# Mutating a helical minibinder against an F5/8 type C domain

The surface this binder covered was made of loops and neighboring strands on an F5/8 type C domain-containing protein from Actinomycetes. It offered a mixture of aromatic rings, charged side chains and small polar groups.

Target sequence: MALGRPTTASTYQSDGYGGCPCTPALATDGRNDTRWASTWADPQWLQVDLGSVRQLGHAQLVWESAYGKAYTIKVSDDGQNWRTAYATSSGDGGVDDFDLSASGRYVRLELTRRGTGYGYSLFHFGVHG

Starting binder, 76 residues: AITEEQLRDLRESSRGFHETVERVVATATTVEEAIERAQREFAERLGPILERNPRARMMQALLPEYVEHVFRAARA

Structure prediction before any mutation:
């Protein structure tokens, strides 16, 4: 559902660092060789507009080495009023795969504690019915 | 969906990356030494994973910049 959808974030690396600019759209472009990367600070967020309200059954995060230890998936119909669909404080990088039971148009990944001294970087953010 | 092998590869790539960066930053005397060691040691550790996993290869390509950043921050 998120593939090729408008994706925004709090920050991204724009200065030629590590093959950047590493814009938010690169987390949802379906490519194995692109990534979104934030600046090296907490907190951060990444948000996708699914275009309409959808039933959301599953999410996948494919991390680069800069993963999130604590994060929340929030969903919204209007981009203003948010509901928590998933939360963890024990993220371990690699691939985080989990069920959702929510509906919404906007899906926001809120990243509150880095697992590393880097920042946050995603090869892929996937959302499915 | 990701296979169990792909999941193990990604976790090992991430763990190998962090452990390699920490080790070379702690023990190298120059950033150039740290980068060279990181590239060698990460490649040695991951071996076949680098041949089959394009995300691991991207992590490998990122090592110089991550090592430099962490090395300089540790000495600031």
């Amino acid at each position: 559902m998120a593939l090729g959808r408008p994706t925004t974030a709090s920050t991204y690396q724009s200065d030629g660092y590590g093959g950047c600019p590493c814009t938010p759209a690169l987390a949802t472009d379906g490519r194995n060789d692109t990534r979104w990367a934030s600046t090296w600070a907490d907190p951060q967020w990444l948000q996708v507009d699914l275009g309409s309200v959808r039933q959301l059954g599953h999410a996948q995060l494919v991390w680069e080495s800069a993963y999130g230890k604590a994060y929340t998936i929030k969903v919204s119909d209007d981009g203003q009023n948010w509901r928590t669909a998933y939360a963890t404080s024990s993220g371990d990088g690699g691939v985080d795969d989990f069920d959702l039971s929510a509906s919404g148009r906007y899906v926001r990944l809120e990243l509150t504690r880095r697992g590393t001294g880097y920042g946050y970087s995603l090869f892929h953010f996937g959302v499915h019915g | 969906a990701i296979t169990e092998e792909q999941l193990r590869d990604l976790r090992e790539s991430s763990r190998g990356f962090h452990e390699t960066v920490e080790r070379v930053v702690a023990t190298a005397t120059t950033v150039e030494e740290a980068i060279e060691r990181a590239q060698r040691e990460f490649a040695e550790r991951l071996g076949p994973i680098l041949e089959r996993n394009p995300r691991a290869r991207m992590m490998q390509a990122l090592l110089p910049e991550y090592v430099e950043h962490v090395f300089r921050a540790a000495r600031a």

All structures and effects on binding described here were computed with a model, and none was measured. A script chose the mutations, making each on the best design so far. That was initially the starting binder, which the model could not place on the target with confidence.

## Y66I

The first candidate replaced Y66, a tyrosine in the binder's third helix with no reliably known contacts, with isoleucine. It scored below the start. Its placement was also uncertain, so contacts could not explain the drop.

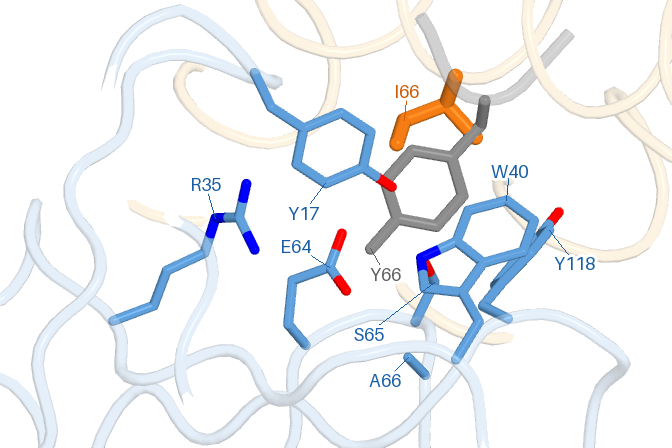
Y66I near target W40, E64 and Y118, with the old side chain in gray, the new one in orange and target residues in blue. The close-ups each come from a single predicted structure, whose polar contacts are dashed; the discussion ignores those that don't recur across predictions.

## Y66Q

The same tyrosine became glutamine, which is polar but has no ring. The calculation disfavored this candidate, and no dependable pose emerged.

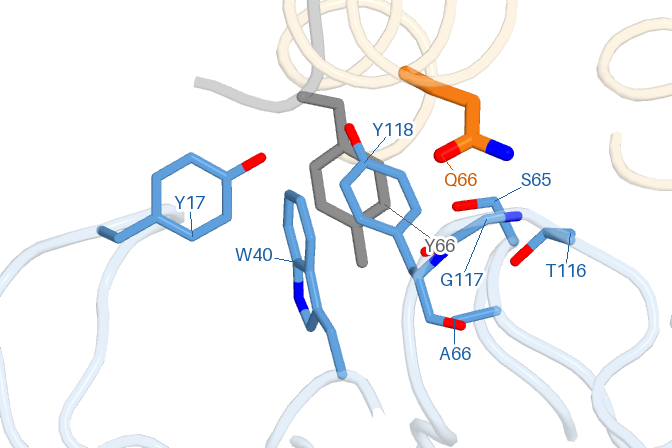
Y66Q with target W40, S65 and Y118.

## Y66A

Alanine cut binder Y66 back to a methyl group. The candidate was predicted to bind worse than the start, and its position stayed unresolved.

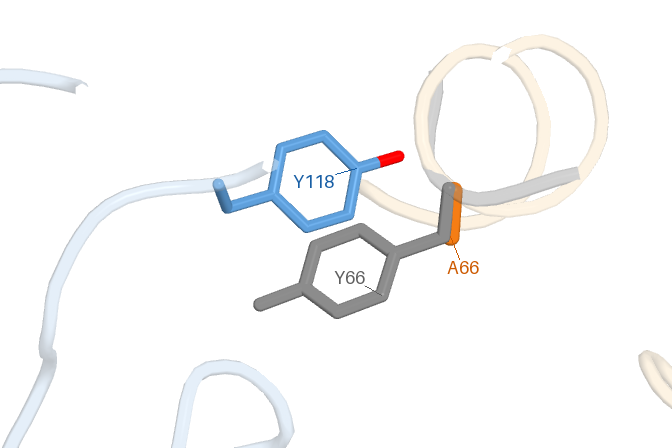
Y66A with target Y118, the old binder overlaid on the new pose.

## L62Y

One helical turn earlier, binder L62, whose partners were likewise unknown, became a bulkier tyrosine. This was inferior by the score, with no trustworthy interface to show why.

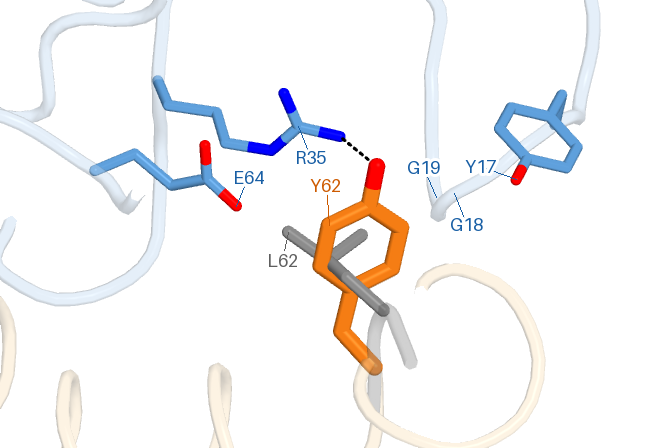
L62Y with target Y17, R35 and E64.

## Y66L

Leucine, a hydrophobic residue well suited to helices, took the place of binder Y66. By the model, the candidate was less likely to bind, and its pose remained uncertain.

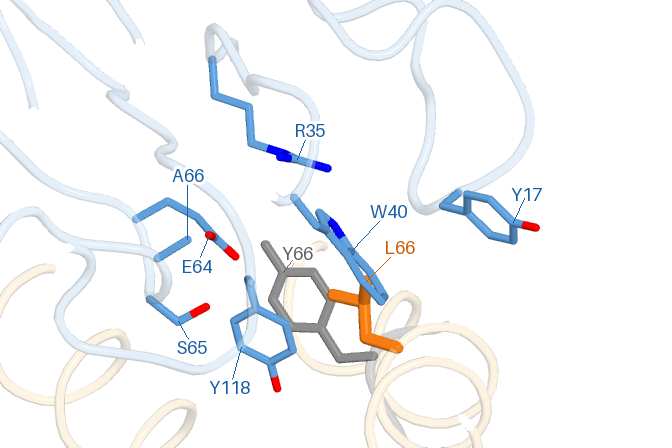
Y66L with target W40, E64 and Y118.

## H69S

Further along helix 3, binder H69, also without established contacts, was shortened to serine. The score was essentially unchanged and the placement still doubtful, so the starting design was kept.

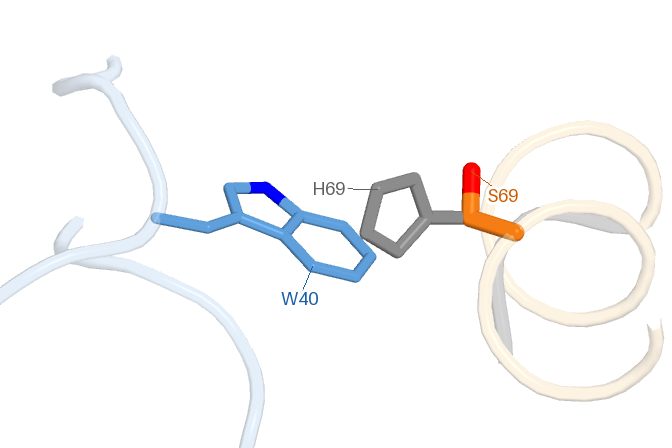
H69S with target W40.

## H69E

The same histidine became a negatively charged glutamate. This candidate scored below the start, again without a pose firm enough to interpret.

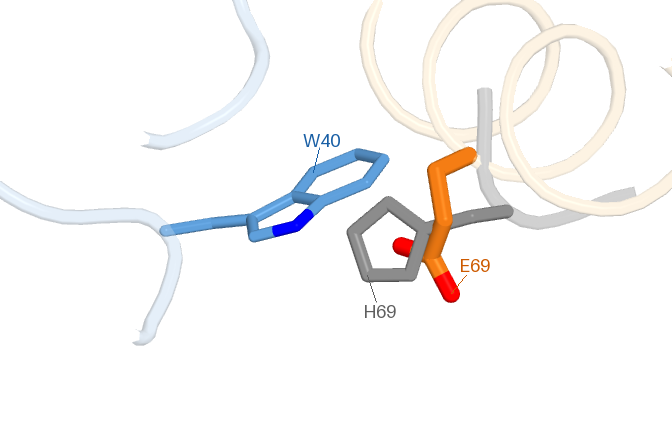
H69E with target W40.

## M59Q

Binder M59, in helix 3 and with no defined partners, was exchanged for glutamine, which is similar in length but ends in an amide. The calculation strongly favored it, making it the best design so far.

The model now placed the binder confidently, with Q59 hydrogen bonding to target S65 and resting against target F123. The amide probably helped fix the helix in position through a polar interaction that methionine is poorly equipped to make.

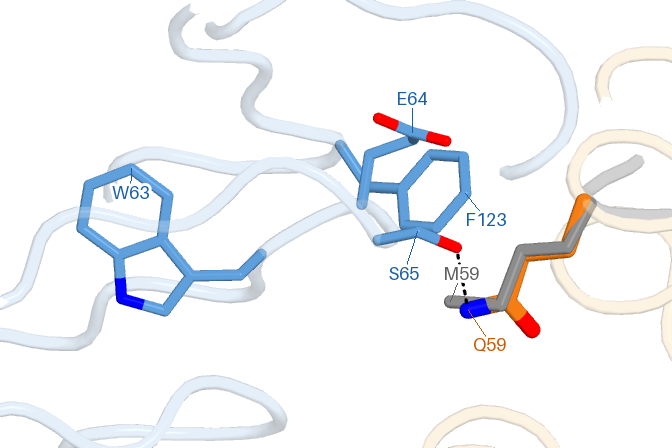
M59Q with target E64, S65 and F123.

## L62Y with Q59 in place

In the M59Q design, binder L62 nestled against target Y17, R35 and E64. Changing it to tyrosine gave a candidate predicted to bind far worse. The pose became unreliable, perhaps because a rigid ring could not fit the space leucine had filled.

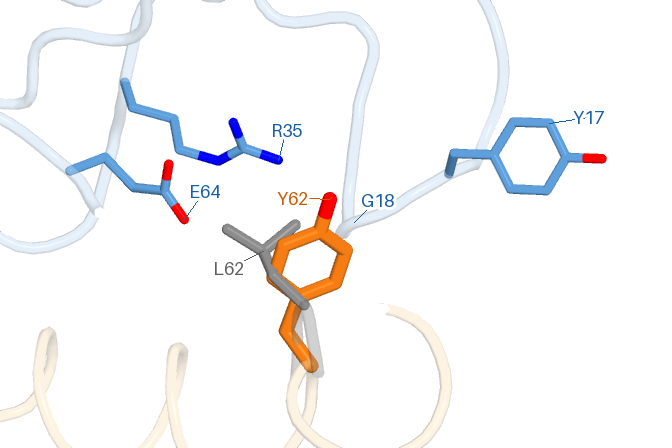
L62Y with target Y17, R35 and E64.

## H69Y

Binder H69 lay against target W40 and G117 and hydrogen bonded to the G117 backbone. With tyrosine there, the candidate scored below the M59Q design.

Y69 kept those interactions and also reached target Y118, but binder F17 lost its contact with Y118. The larger ring may have disturbed the neighboring packing, so its added contact brought no net gain.

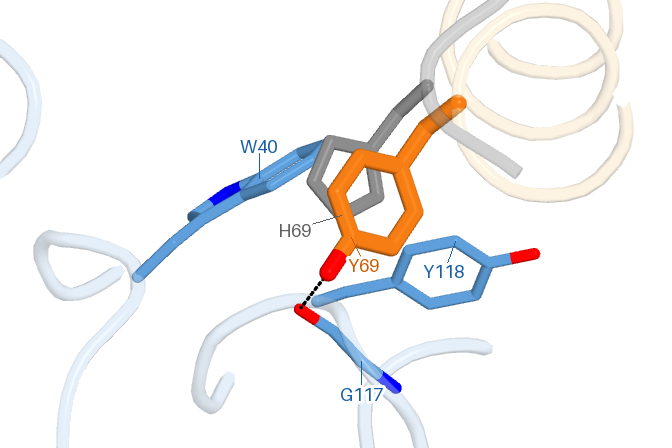
H69Y with target W40, G117 and Y118.

## Y66Q with Q59 in place

Binder Y66 now sat among target W40, E64, S65 and Y118, with a hydrogen bond to E64. Glutamine in its place was strongly disfavored by the calculation, and the binder no longer had a clear pose. A polar group alone apparently could not replace the ring's broad packing surface.

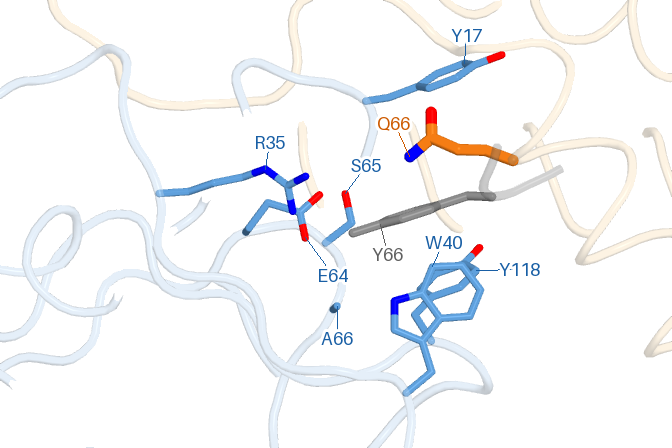
Y66Q with target W40, E64, S65 and Y118, the variant overlaid on the earlier design's pose.

## Y66I with Q59 in place

Isoleucine offered hydrophobic bulk where binder Y66 met target W40 and Y118, but nothing to bond with target E64. By the model, this candidate was much less likely to bind. Its placement was uncertain, suggesting that hydrophobicity alone was also insufficient.

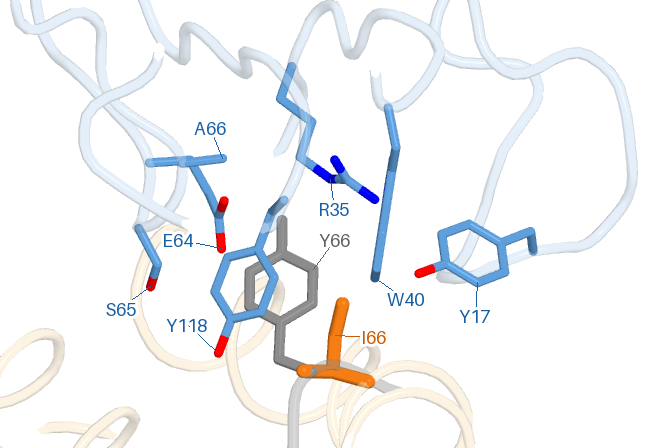
Y66I with target W40, E64 and Y118.

## R55E

Binder R55, in helix 3, hydrogen bonded to the backbone of target R31 and leaned on target N32 and F123. Reversing its charge with glutamate put the score far below the best design so far.

E55 still touched N32 and F123, but the hydrogen bond disappeared, and binder L10 and Q59 both lost contact with F123. Arginine can donate a hydrogen bond to a backbone carbonyl whereas glutamate cannot, which plausibly loosened this end of the interface.

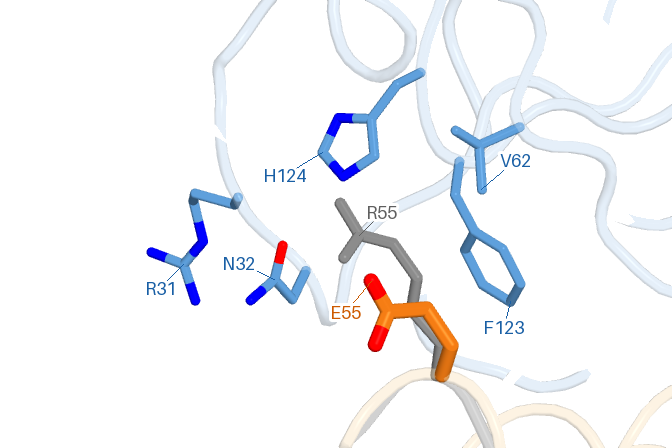
R55E with target R31, N32 and F123.

## V70D

Binder V70, in helix 3, rested against target Y118 and was changed to aspartate. The candidate was superior by the score and became the best design so far, carrying M59Q and V70D.

D70 kept the contact and added a hydrogen bond to Y118. Binder H69 gained contact with Y118 but lost its bond to the target G117 backbone, while binder F17 left Y118. A carboxylate is a good partner for a tyrosine hydroxyl, and that probably outweighed the losses.

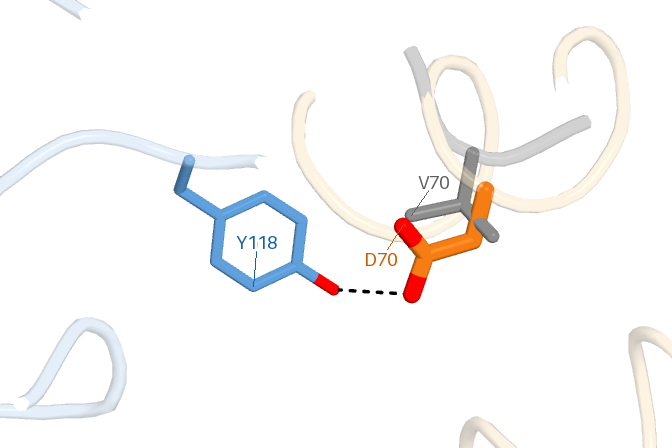
V70D with target Y118.

## Y66V

Binder Y66, still bonded to target E64 and packed against target W40, S65 and Y118, became valine. Predicted binding was far worse, and the model lost confidence in the pose. Like the other replacements here, valine lacked the combination of ring and hydroxyl that seemed to suit this spot.

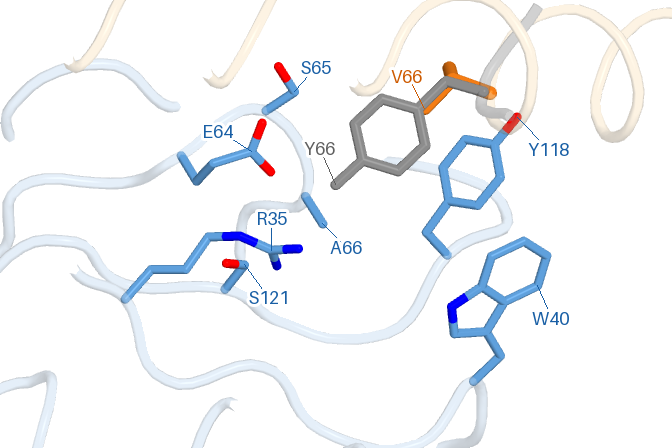
Y66V with target W40, E64 and Y118.

## Q59A

Binder Q59, which contacted target E64 and F123 and hydrogen bonded to target S65, was trimmed to alanine. The result was greatly inferior by the score.

A59 only grazed S65. Binder L10 picked up target V95, but binder I2 lost target H124 and binder M58 lost target R35. Since methionine had also fared poorly, the position probably needed both reach and a polar tip.

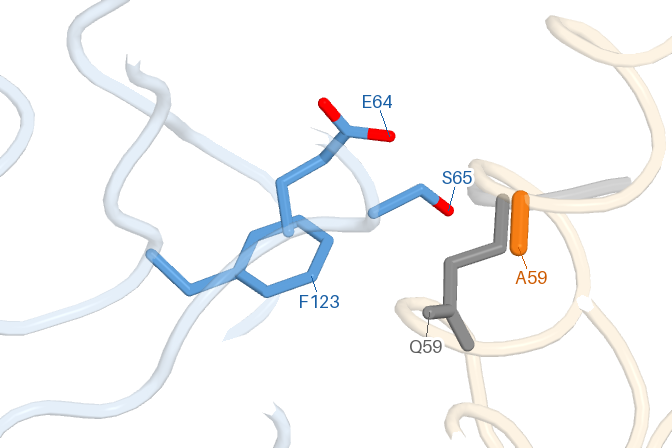
Q59A with target E64, S65 and F123.

## D70I

Isoleucine replaced binder D70, which had been touching and hydrogen bonding to target Y118. The model judged this candidate less likely to bind.

I70 lay against target G117 and Y118 without that bond. Binder F17 regained Y118 and binder M58 reached target G18, while binder H69 recovered its G117 backbone bond but lost packing on G117 and Y118. Binder I2 also left target H124. With valine and isoleucine both behind aspartate, the bond to Y118 appeared more useful than hydrophobic contact.

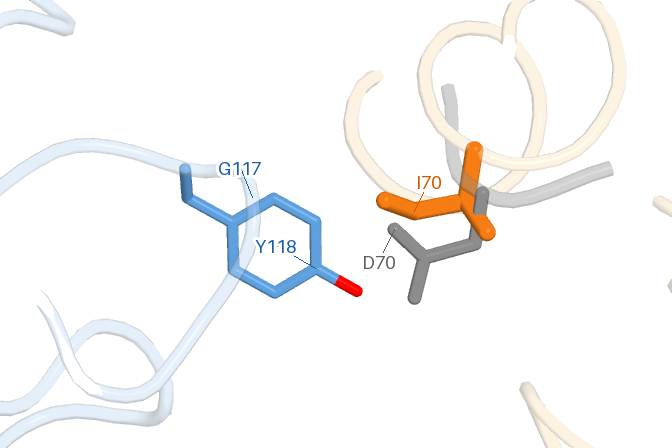
D70I with target G117 and Y118.

## Q6E

Binder Q6, in helix 1, made no lasting contact with the target and was changed to glutamate. The candidate was predicted to bind better and became the best design so far, retaining M59Q and V70D.

E6 made no lasting contact either, though binder M58 now touched target T34. The contacts did not clearly explain the gain. A negative charge near a helix's N-terminus can stabilize it, so the effect may have been indirect.

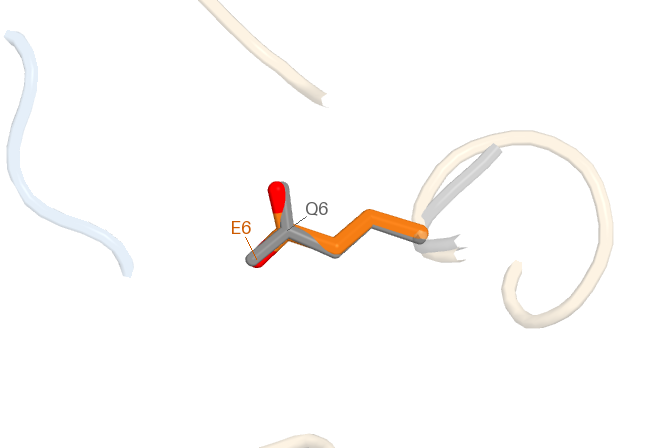
Q6E, with no target residue close enough to be drawn.

## H69G

Binder H69, now packed against target W40, G117 and Y118, became glycine. The calculation heavily disfavored the change.

G69 hardly reached Y118, and binder E65 and Y66 both lost target W40. New contacts formed elsewhere, from binder L7, S14 and R55 to target Q60, G94 and N32 respectively, but evidently did not compensate. Losing the ring probably weakened packing around W40, and glycine may also have destabilized the helix. Serine had made little difference, but only in a design without a settled pose.

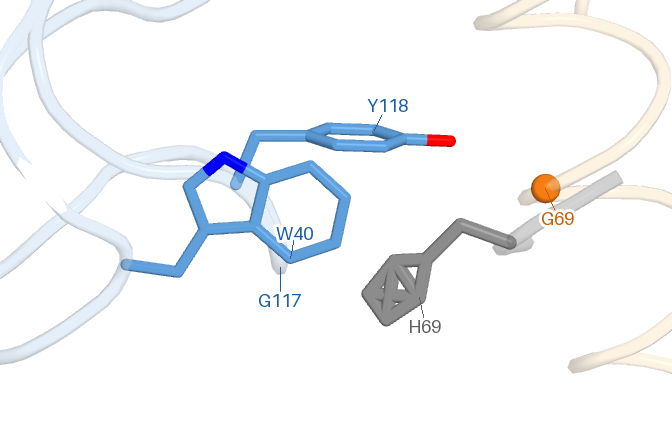
H69G with target W40, G117 and Y118.

## The design with Q6E, M59Q and V70D

The best design overall carried these three mutations. It scored far above the start, and its predicted interface was confident.

Final sequence: AITEEELRDLRESSRGFHETVERVVATATTVEEAIERAQREFAERLGPILERNPRARMQQALLPEYVEHDFRAARA

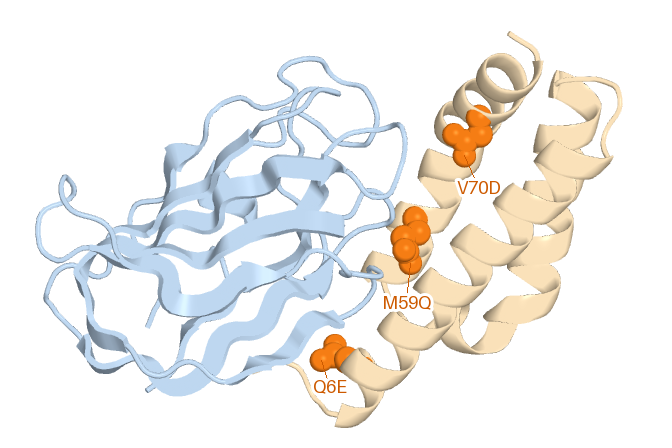
The final complex, with the target in pale blue, the binder in pale orange and the side chains that differ from the start as orange spheres.

## What this target wants from a binder

The predictions favored an interface carried mainly by binder helix 3, with polar groups placed among snugly packed side chains. At one end, they preferred arginine at binder position 55, bonding to the target R31 backbone, and glutamine at 59, reaching target S65 and F123. In the middle, they favored leucine at 62 against target R35 and E64, and tyrosine at 66, bonding to E64 beside target W40 and Y118. At the other end, histidine at 69 suited W40, and aspartate at 70 supplied a hydrogen bond to Y118.

Helix 1 added modelled support through a salt bridge from binder R11 to target D97 and a hydrogen bond from binder H18 to the target S65 backbone, though neither position was varied. Glutamate was favored at binder position 6, without a steady target contact.

The calculations argued against glutamate at binder position 55, methionine or alanine at 59, tyrosine at 62, and every nonaromatic replacement tried at 66. They also disfavored glycine, tyrosine or glutamate at 69, and branched hydrophobic residues at 70.